# Designing a nanobody against lumazine synthase

The target was bacterial 6,7-dimethyl-8-ribityllumazine synthase.

Target sequence: MAVYEGRLDAGGLRMAVVVARYNRPITAALLAGAQDALRRNGIGDENVDVVWVPGSFELPLTARRLAETGRYQAVIALGAVLKGATAHFEYVAGATTQGLMQAGLLSGVPVICGVLTCETLEQALDRTGLRAGDRGAEAALTAVEMASLFRQLPGRA

Starting nanobody, numbered sequentially rather than by an antibody scheme: EVQLQASGGGLVQAGGSLRLSCAASGSGVRILISAWYRQSPGKERELVAKSLGDYTKYADSVKGRFTISNDAAKNTVDLQMNSLKPEDTAVYYCNALLEYLKGGQITAAWVWGQGTQVTVSS

This is the structural model for those sequences.
Amino acid sequence: MAVYEGRLDAGGLRMAVVVARYNRPITAALLAGAQDALRRNGIGDENVDVVWVPGSFELPLTARRLAETGRYQAVIALGAVLKGATAHFEYVAGATTQGLMQAGLLSGVPVICGVLTCETLEQALDRTGLRAGDRGAEAALTAVEMASLFRQLPGRA
Amino acid sequence: EVQLQASGGGLVQAGGSLRLSCAASGSGVRILISAWYRQSPGKERELVAKSLGDYTKYADSVKGRFTISNDAAKNTVDLQMNSLKPEDTAVYYCNALLEYLKGGQITAAWVWGQGTQVTVSS
């Protein structure tokens, strides 16, 4: 019986981070948290490529394209969708989340959803910062664990 | 290449006031999100106040007594502390998301200032 489990051990990993510009103070905070978490887990900035896109709707296509390059062991998508920021809050959030899931399934590369969907600015702020609950940091840690797991999984014989 | 420097701590009698200040420095630096935390001996660091633009949030224990404010021209975030109590004795830390220029590109990072001691005597 074999048991496979990812580790927070980042040796040899290269990451892409795709970040939505819309709601930039929040998404910049998410990126800062993600970068800090990657550094603390052994992934220096030289092993991280950052790609800015206009909004959360552009995250899935860009994440898929990055994943399909074969250069990254995981892709982290960061965005913020706030109620009242768009007339179609639930539509954008749902489309983004589904699209990111599909990007991972279609590419075979871990694609991590670090998209905040919040009703209020206060809720979004509570998910940023170098304290517990930073969504960007959480997404980065998930990316490291998934990338580490995928290196352990058996390939085709 | 970006820094936060906290100042303004000291000894004050209960009921008194202090103003803490935290200055950001760096190429093209702006404060996007700012916060003050405090840590008493043997306790976890706790949020005191946080702000983004006009939005502010305060810990229940300081509401009505403390005010966080930003000065974009000076790149400072201040904490005005009024009606101080012995329970407010702690090391206070500023924390901010700083936006700045690195290699000609705009980037951001969370930065901590050094602690400043506030002691409130009874």
């Amino acid at each position: 019986m074999a048991v496979y489990e990812g580790r927070l051990d980042a040796g040899g990993l290269r990451m892409a981070v795709v970040v939505a510009r819309y709601n930039r103070p929040i998404t910049a905070a998410l990126l800062a948290g993600a970068q800090d978490a990657l550094r603390r887990n052994g992934i220096g900035d030289e092993n991280v490529d950052v790609v800015w896109v206009p909004g959360s709707f552009e995250l899935p296509l860009t994440a898929r394209r990055l994943a399909e390059t074969g250069r990254y062991q995981a892709v982290i998508a960061l965005g913020a969708v706030l109620k009242g920021a768009t007339a179609h809050f639930e539509y954008v959030a749902g489309a983004t989340t589904q699209g990111l899931m599909q990007a991972g399934l279609l590419s075979g590369v871990p694609v991590i959803c670090g998209v905040l969907t919040c009703e209020t600015l206060e809720q979004a702020l509570d998910r940023t910062g170098l304290r517990a609950g930073d969504r960007g940091a959480e997404a980065a840690l998930t990316a490291v664990e998934m990338a580490s797991l995928f290196r352990q999984l058996p390939g085709r014989a | 290449e970006v820094q936060l420097q906290a100042s303004g701590g000291g000894l004050v009698q209960a009921g008194g006031s202090l103003r803490l200040s935290c200055a950001a420095s760096g190429s093209g630096v702006r404060i996007l999100i700012s916060a003050w935390y405090r840590q008493s001996p043997g306790k976890e660091r706790e949020l005191v106040a946080k702000s983004l633009g006009d939005y502010t949030k305060y810990a229940d224990s300081v509401k009505g007594r403390f005010t966080i404010s930003n000065d974009a021209a000076k790149n400072t975030v201040d904490l005005q502390m009024n009606s101080l109590k012995p329970e407010d004795t702690a090391v206070y830390y500023c924390n901010a998301l700083l936006e700045y220029l690195k290699g000609g590109q705009i980037t951001a990072a969370w930065v901590w200032g050094q602690g400043t001691q506030v002691t409130v005597s009874s």

Every structure and binding outcome here was computed, not measured.

## Candidate 1

We began with Gly53→Asp in the binder's CDR2 loop, and predicted binding was essentially unchanged. Neither glycine nor aspartate kept steady contact with the target, which probably explains why the added charge mattered so little. The starting sequence remained our working design.

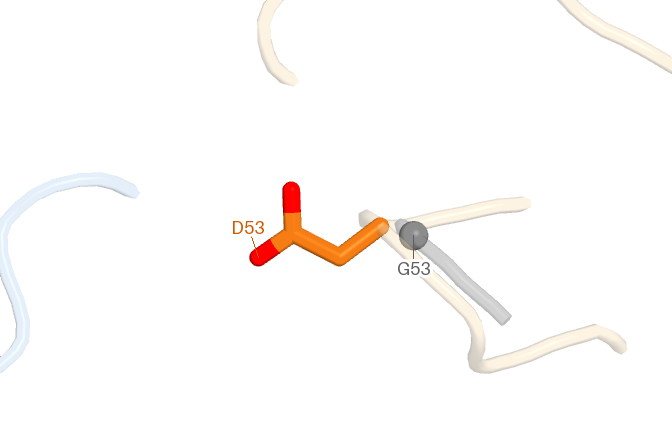
Gly53→Asp, with the old residue in gray and the new in orange; target residues, blue in close-ups, are too distant to appear. Dashes in these pictures mark polar contacts in a single prediction; some don't hold up in repeat predictions, and the text doesn't count them.

## Candidate 2

Trp110→Glu, in CDR3, was predicted to destabilize the complex severely. The tryptophan had hydrogen-bonded to the backbone of target Ala29 and rested against Ala29, Ala32, Thr128, Gly129 and Leu130. With glutamate, the binder could not be placed reliably. A small charged group was presumably poor cover for this largely nonpolar patch, and tryptophan stayed.

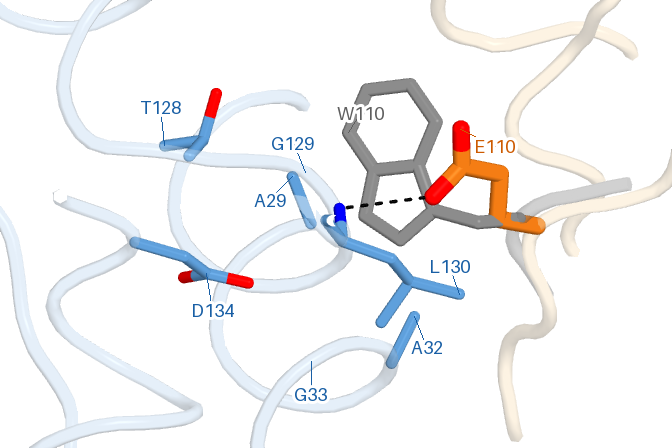
Trp110→Glu among target residues including Ala29, Ala32, Thr128, Gly129 and Leu130.

## Candidate 3

Next came Leu97→Phe and Glu99→Gln, a CDR3 pair that the calculation strongly disfavored. Leucine had sat against the target's helical Ala28 and Ala29, while glutamate formed a salt bridge with Arg24. No dependable binding geometry remained. Crowding, lost charge or both could have been responsible, and neither substitution was kept.

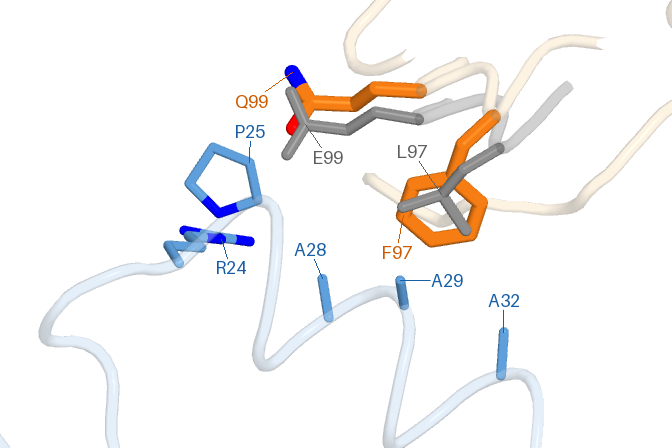
Leu97→Phe and Glu99→Gln beside target Arg24, Ala28 and Ala29.

## Candidate 4

Leu32→Asp, in CDR1, was predicted to improve binding. Leucine had only grazed target Ala28, whereas aspartate settled against Pro25. Elsewhere, binder Glu99 reached target Ala28, binder Lys102 met target Asp45, and binder Gln105 hydrogen-bonded to the target's Val50 backbone, although binder Ile33 and Trp110 lost some packing. An acid may have suited the surroundings of target Arg24, though no new salt bridge appeared. This became the working design.

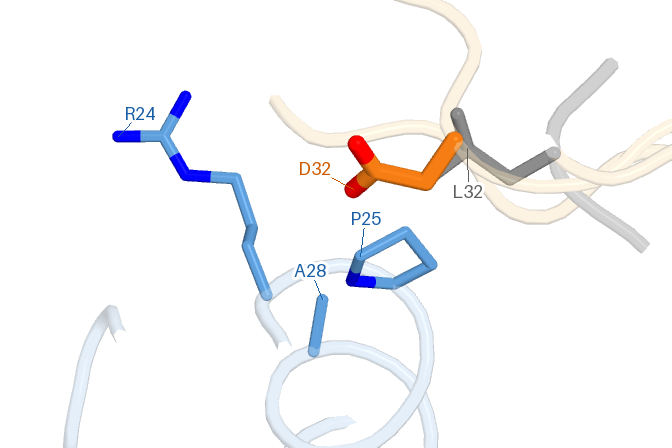
Leu32→Asp near target Arg24, Pro25 and Ala28.

## Candidate 5

With Glu99→Asp, the nanobody was far less likely to bind, by the model. Glutamate had lain against target Arg24, Ala28 and Trp52, forming a salt bridge with the arginine. Aspartate gave no trustworthy complex. It carries the same charge on a chain one carbon shorter, so reach apparently mattered here. We kept glutamate.

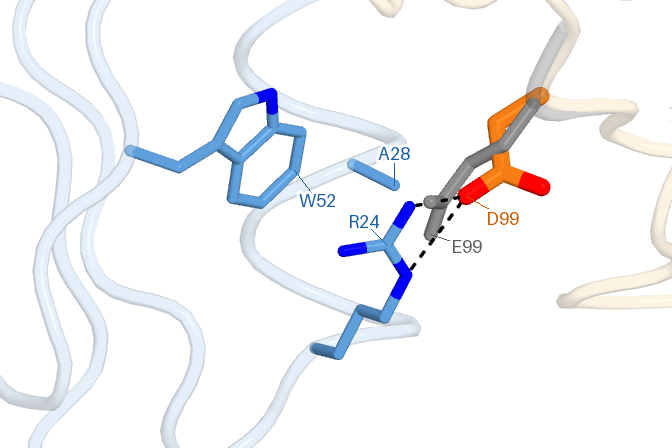
Glu99→Asp with target Arg24, Ala28 and Trp52.

## Candidate 6

Tyr55→Asn in CDR2, combined with Leu97→Phe, was predicted to impair binding greatly. Tyrosine had covered target Leu121 and Leu125, and leucine had covered Ala28 and Ala29. Afterward, the binder's position was uncertain. Removing a ring from one nonpolar patch and forcing one onto another could each have hurt. Both were dropped.

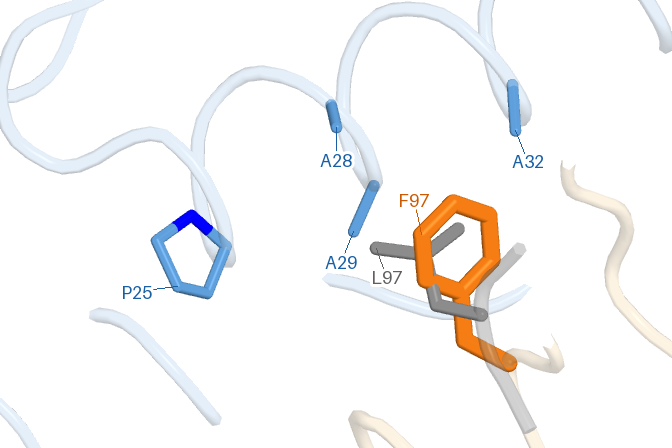
Leu97→Phe beside target Pro25, Ala28, Ala29 and Ala32.

## Candidate 7

When Lys50→Leu and Gly53→Asp entered CDR2 together, the modelled interaction got stronger. Neither position had steady target contacts in the working design. Now leucine met target Leu125 and aspartate met Pro25, while binder Trp110 lost contact with target Gly129.

Since Gly53→Asp alone had made little difference, the hydrophobic leucine was a plausible cause, but that earlier test used a different background. Both substitutions were carried forward.

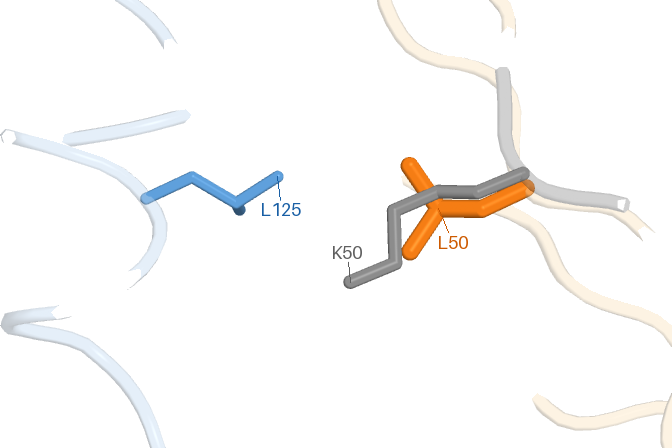
Lys50→Leu next to target Leu125.

## Candidate 8

Asp32→Leu, Leu52→Ala and Gln105→His, one in each CDR, were heavily disfavored by the calculation. The restored leucine merely brushed target Arg24, Pro25 and Ala28, where aspartate had rested on Pro25. Alanine retained target Leu125 but lost Pro25 and Leu121. Histidine gave up glutamine's contact with target Asp49 and its hydrogen bonds to the Val48 and Val50 backbone. These losses apparently outweighed a new salt bridge from binder Lys57 to target Glu122, and the working design stood.

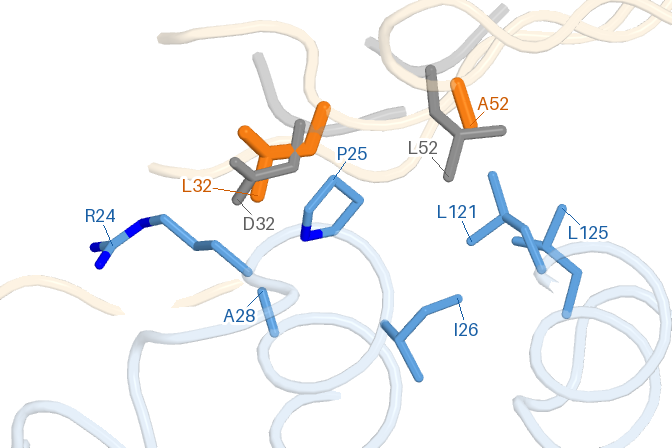
Leu52→Ala and Asp32→Leu near target Arg24, Pro25, Leu121 and Leu125.

## Candidate 9

Ile33→Phe, Leu97→Tyr and Glu99→Tyr made the modelled interaction much weaker. On the target, CDR1's isoleucine had touched Pro25, leucine had touched Ala28 and Ala29, and glutamate had paired with Arg24. The aromatic version found no reliable fit, perhaps through excess bulk or the missing charge, and was set aside.

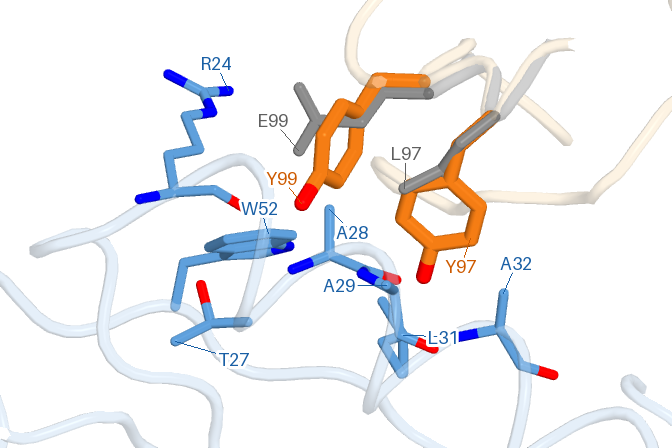
Leu97→Tyr and Glu99→Tyr overlaid on the earlier design's pose, near target Arg24, Ala28, Ala29 and Trp52.

## Candidate 10

Together, Arg30→Asp, Asp53→Lys and Trp110→Ile were predicted to destabilize the complex sharply. The CDR1 arginine had lain against the like-charged target Arg24, aspartate had touched target Pro25, and tryptophan by now only skimmed its patch. No convincing arrangement emerged. Relieving repulsion sounds helpful, but the accompanying substitutions could have masked any benefit. None was retained.

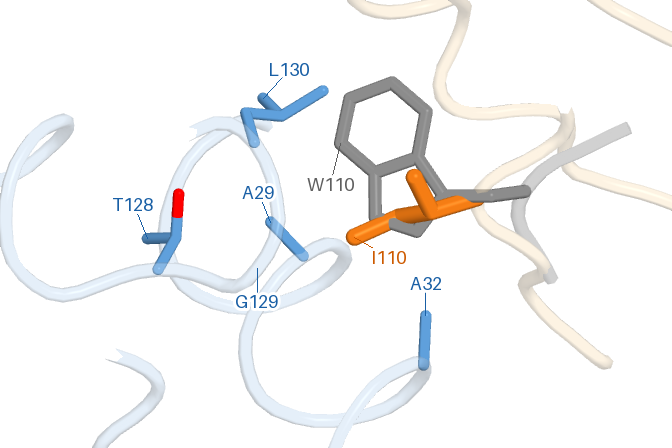
Trp110→Ile with target Ala29, Ala32, Thr128, Gly129 and Leu130.

## Candidate 11

The CDR3 substitutions Leu97→Met, Lys102→His and Ile106→Phe left the nanobody much less likely to bind, by the model. Methionine preserved the contacts with target Ala28 and Ala29. Histidine, however, lost lysine's salt bridge to target Asp45, and phenylalanine only grazed target Arg24 and Trp52, without isoleucine's backbone hydrogen bond to Trp52. Packing on target Pro25 also thinned. Gains elsewhere seemingly could not compensate, and the working design stayed.

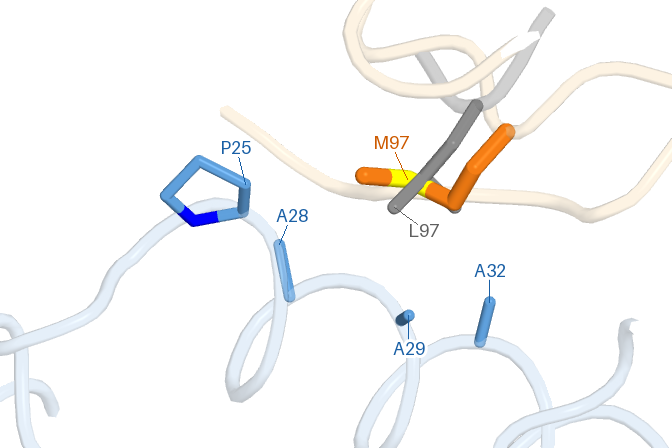
Leu97→Met beside target Pro25, Ala28, Ala29 and Ala32.

## Candidate 12

Pairing Leu97→Tyr with Ala108→Val in CDR3 was predicted to impair binding severely. Both original residues had faced one target helix, leucine at Ala28 and Ala29, and alanine at Ala28, Leu31 and Ala32, with a backbone hydrogen bond to Gln35. The larger pair could not be positioned with confidence, possibly for lack of room, and was discarded.

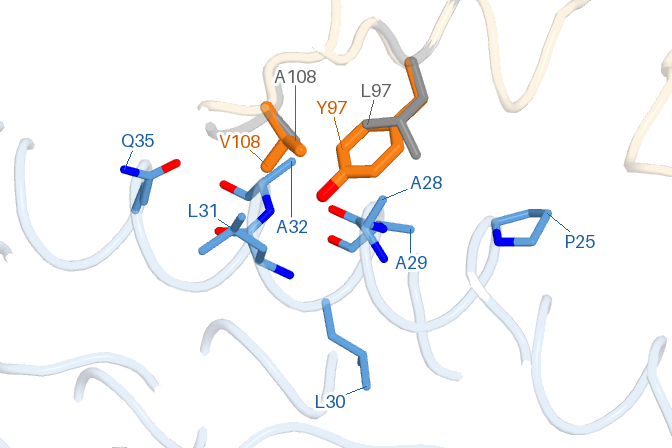
Leu97→Tyr and Ala108→Val overlaid on the earlier design's pose, near target Ala28, Ala29, Leu31, Ala32 and Gln35.

## Candidate 13

Ile33→Phe, Leu52→Arg and Glu99→Gly were strongly disfavored by the calculation. Isoleucine had touched target Pro25, leucine had spanned Pro25, Leu121 and Leu125, and glutamate had supplied the Arg24 salt bridge. No well-defined complex resulted. Charge in a nonpolar patch, added bulk and the lost bridge were all plausible causes. We retained the working design.

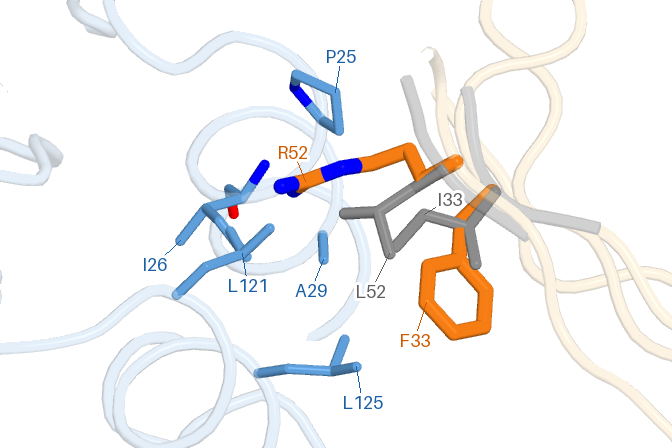
Leu52→Arg and Ile33→Phe overlaid on the earlier design's pose, near target Pro25, Leu121 and Leu125.

## Candidate 14

Leu52→Val, Tyr55→Trp and Ile106→Glu were predicted to stabilize the complex. Valine kept leucine's contacts with target Pro25, Leu121 and Leu125. Tryptophan covered target Leu121 and Glu122, as tyrosine had, and also reached Leu125. Glutamate replaced isoleucine's packing and backbone bond at target Trp52 with a hydrogen bond to that residue and a backbone hydrogen bond to Gln35.

Binder Lys57 gained a salt bridge to target Glu122, while binder Asp53 and Gln105 lost contacts. Broader nonpolar coverage and new polar bonds may both have helped, but no substitution was tested alone. All three joined the working design.

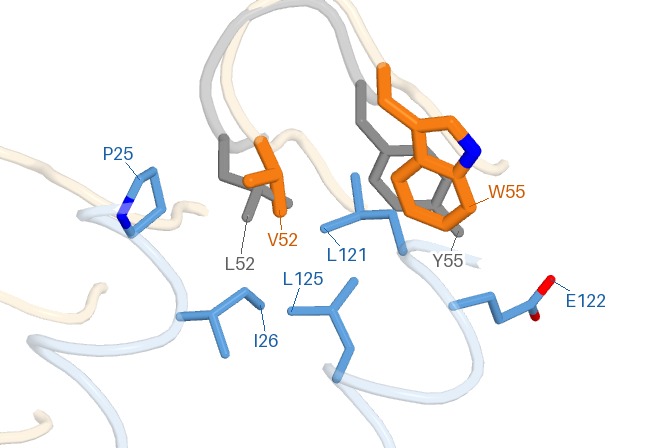
Leu52→Val and Tyr55→Trp with target Pro25, Leu121, Glu122 and Leu125.

## Candidate 15

With Glu106→Lys and Ala108→Val in CDR3, the modelled interaction got weaker. Lysine made no lasting contact, forfeiting glutamate's bonds to target Gln35 and Trp52. Valine still touched target Leu31 and Ala32 and added Ala28, but lost alanine's backbone bond to Gln35. The extra packing probably did not repay the missing hydrogen bonds, and neither substitution was kept.

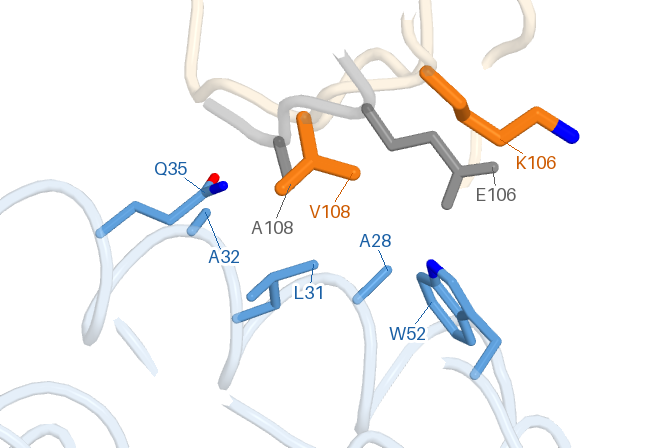
Ala108→Val and Glu106→Lys near target Ala28, Leu31, Ala32, Gln35 and Trp52.

## What this target asked of a binder

The overall best was candidate 14, carrying Leu32→Asp, Lys50→Leu, Leu52→Val, Gly53→Asp, Tyr55→Trp and Ile106→Glu. The calculation favored it far above the start, and its interface was confidently predicted.

Final sequence: EVQLQASGGGLVQAGGSLRLSCAASGSGVRIDISAWYRQSPGKERELVALSVDDWTKYADSVKGRFTISNDAAKNTVDLQMNSLKPEDTAVYYCNALLEYLKGGQETAAWVWGQGTQVTVSS

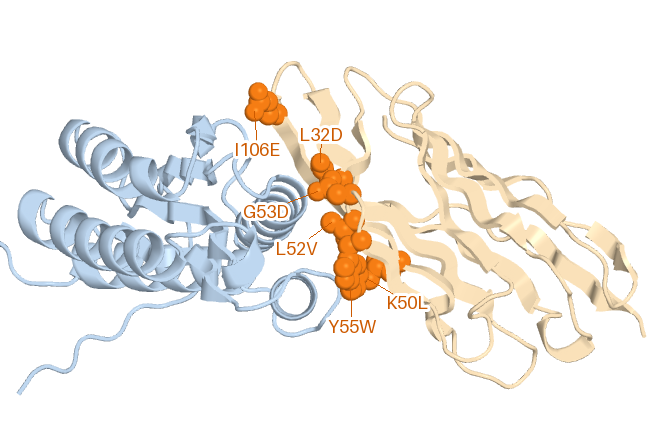
The whole final complex, with the target pale blue, the binder pale orange and side chains that differ from the start as orange spheres.

So what should we take away? The predictions favored nonpolar coverage of target Pro25, Leu121, Leu125 and Leu130. In the final design, this came from the binder's aliphatic Ile33, Leu50 and Val52 and its broad Trp55 and Trp110 rings. Along the target helix from Ala28 to Ala32, they favored the binder's Leu97 and small Ala108.

Around that packing, they favored well-placed polar groups on the binder: Asp32 beside target Pro25, Glu99 long enough to reach target Arg24, Lys57 opposite target Glu122, and Glu106 bonded to target Trp52, with backbone hydrogen bonds from binder positions 106 and 108 to target Gln35.

The clearest things to avoid, each tested alone, were shortening binder Glu99 and replacing binder Trp110 with an acid. The predictions also disfavored every candidate with an aromatic or methionine at binder position 97, phenylalanine at 33, alanine or arginine at 52, or valine at 108, although those always came with other substitutions.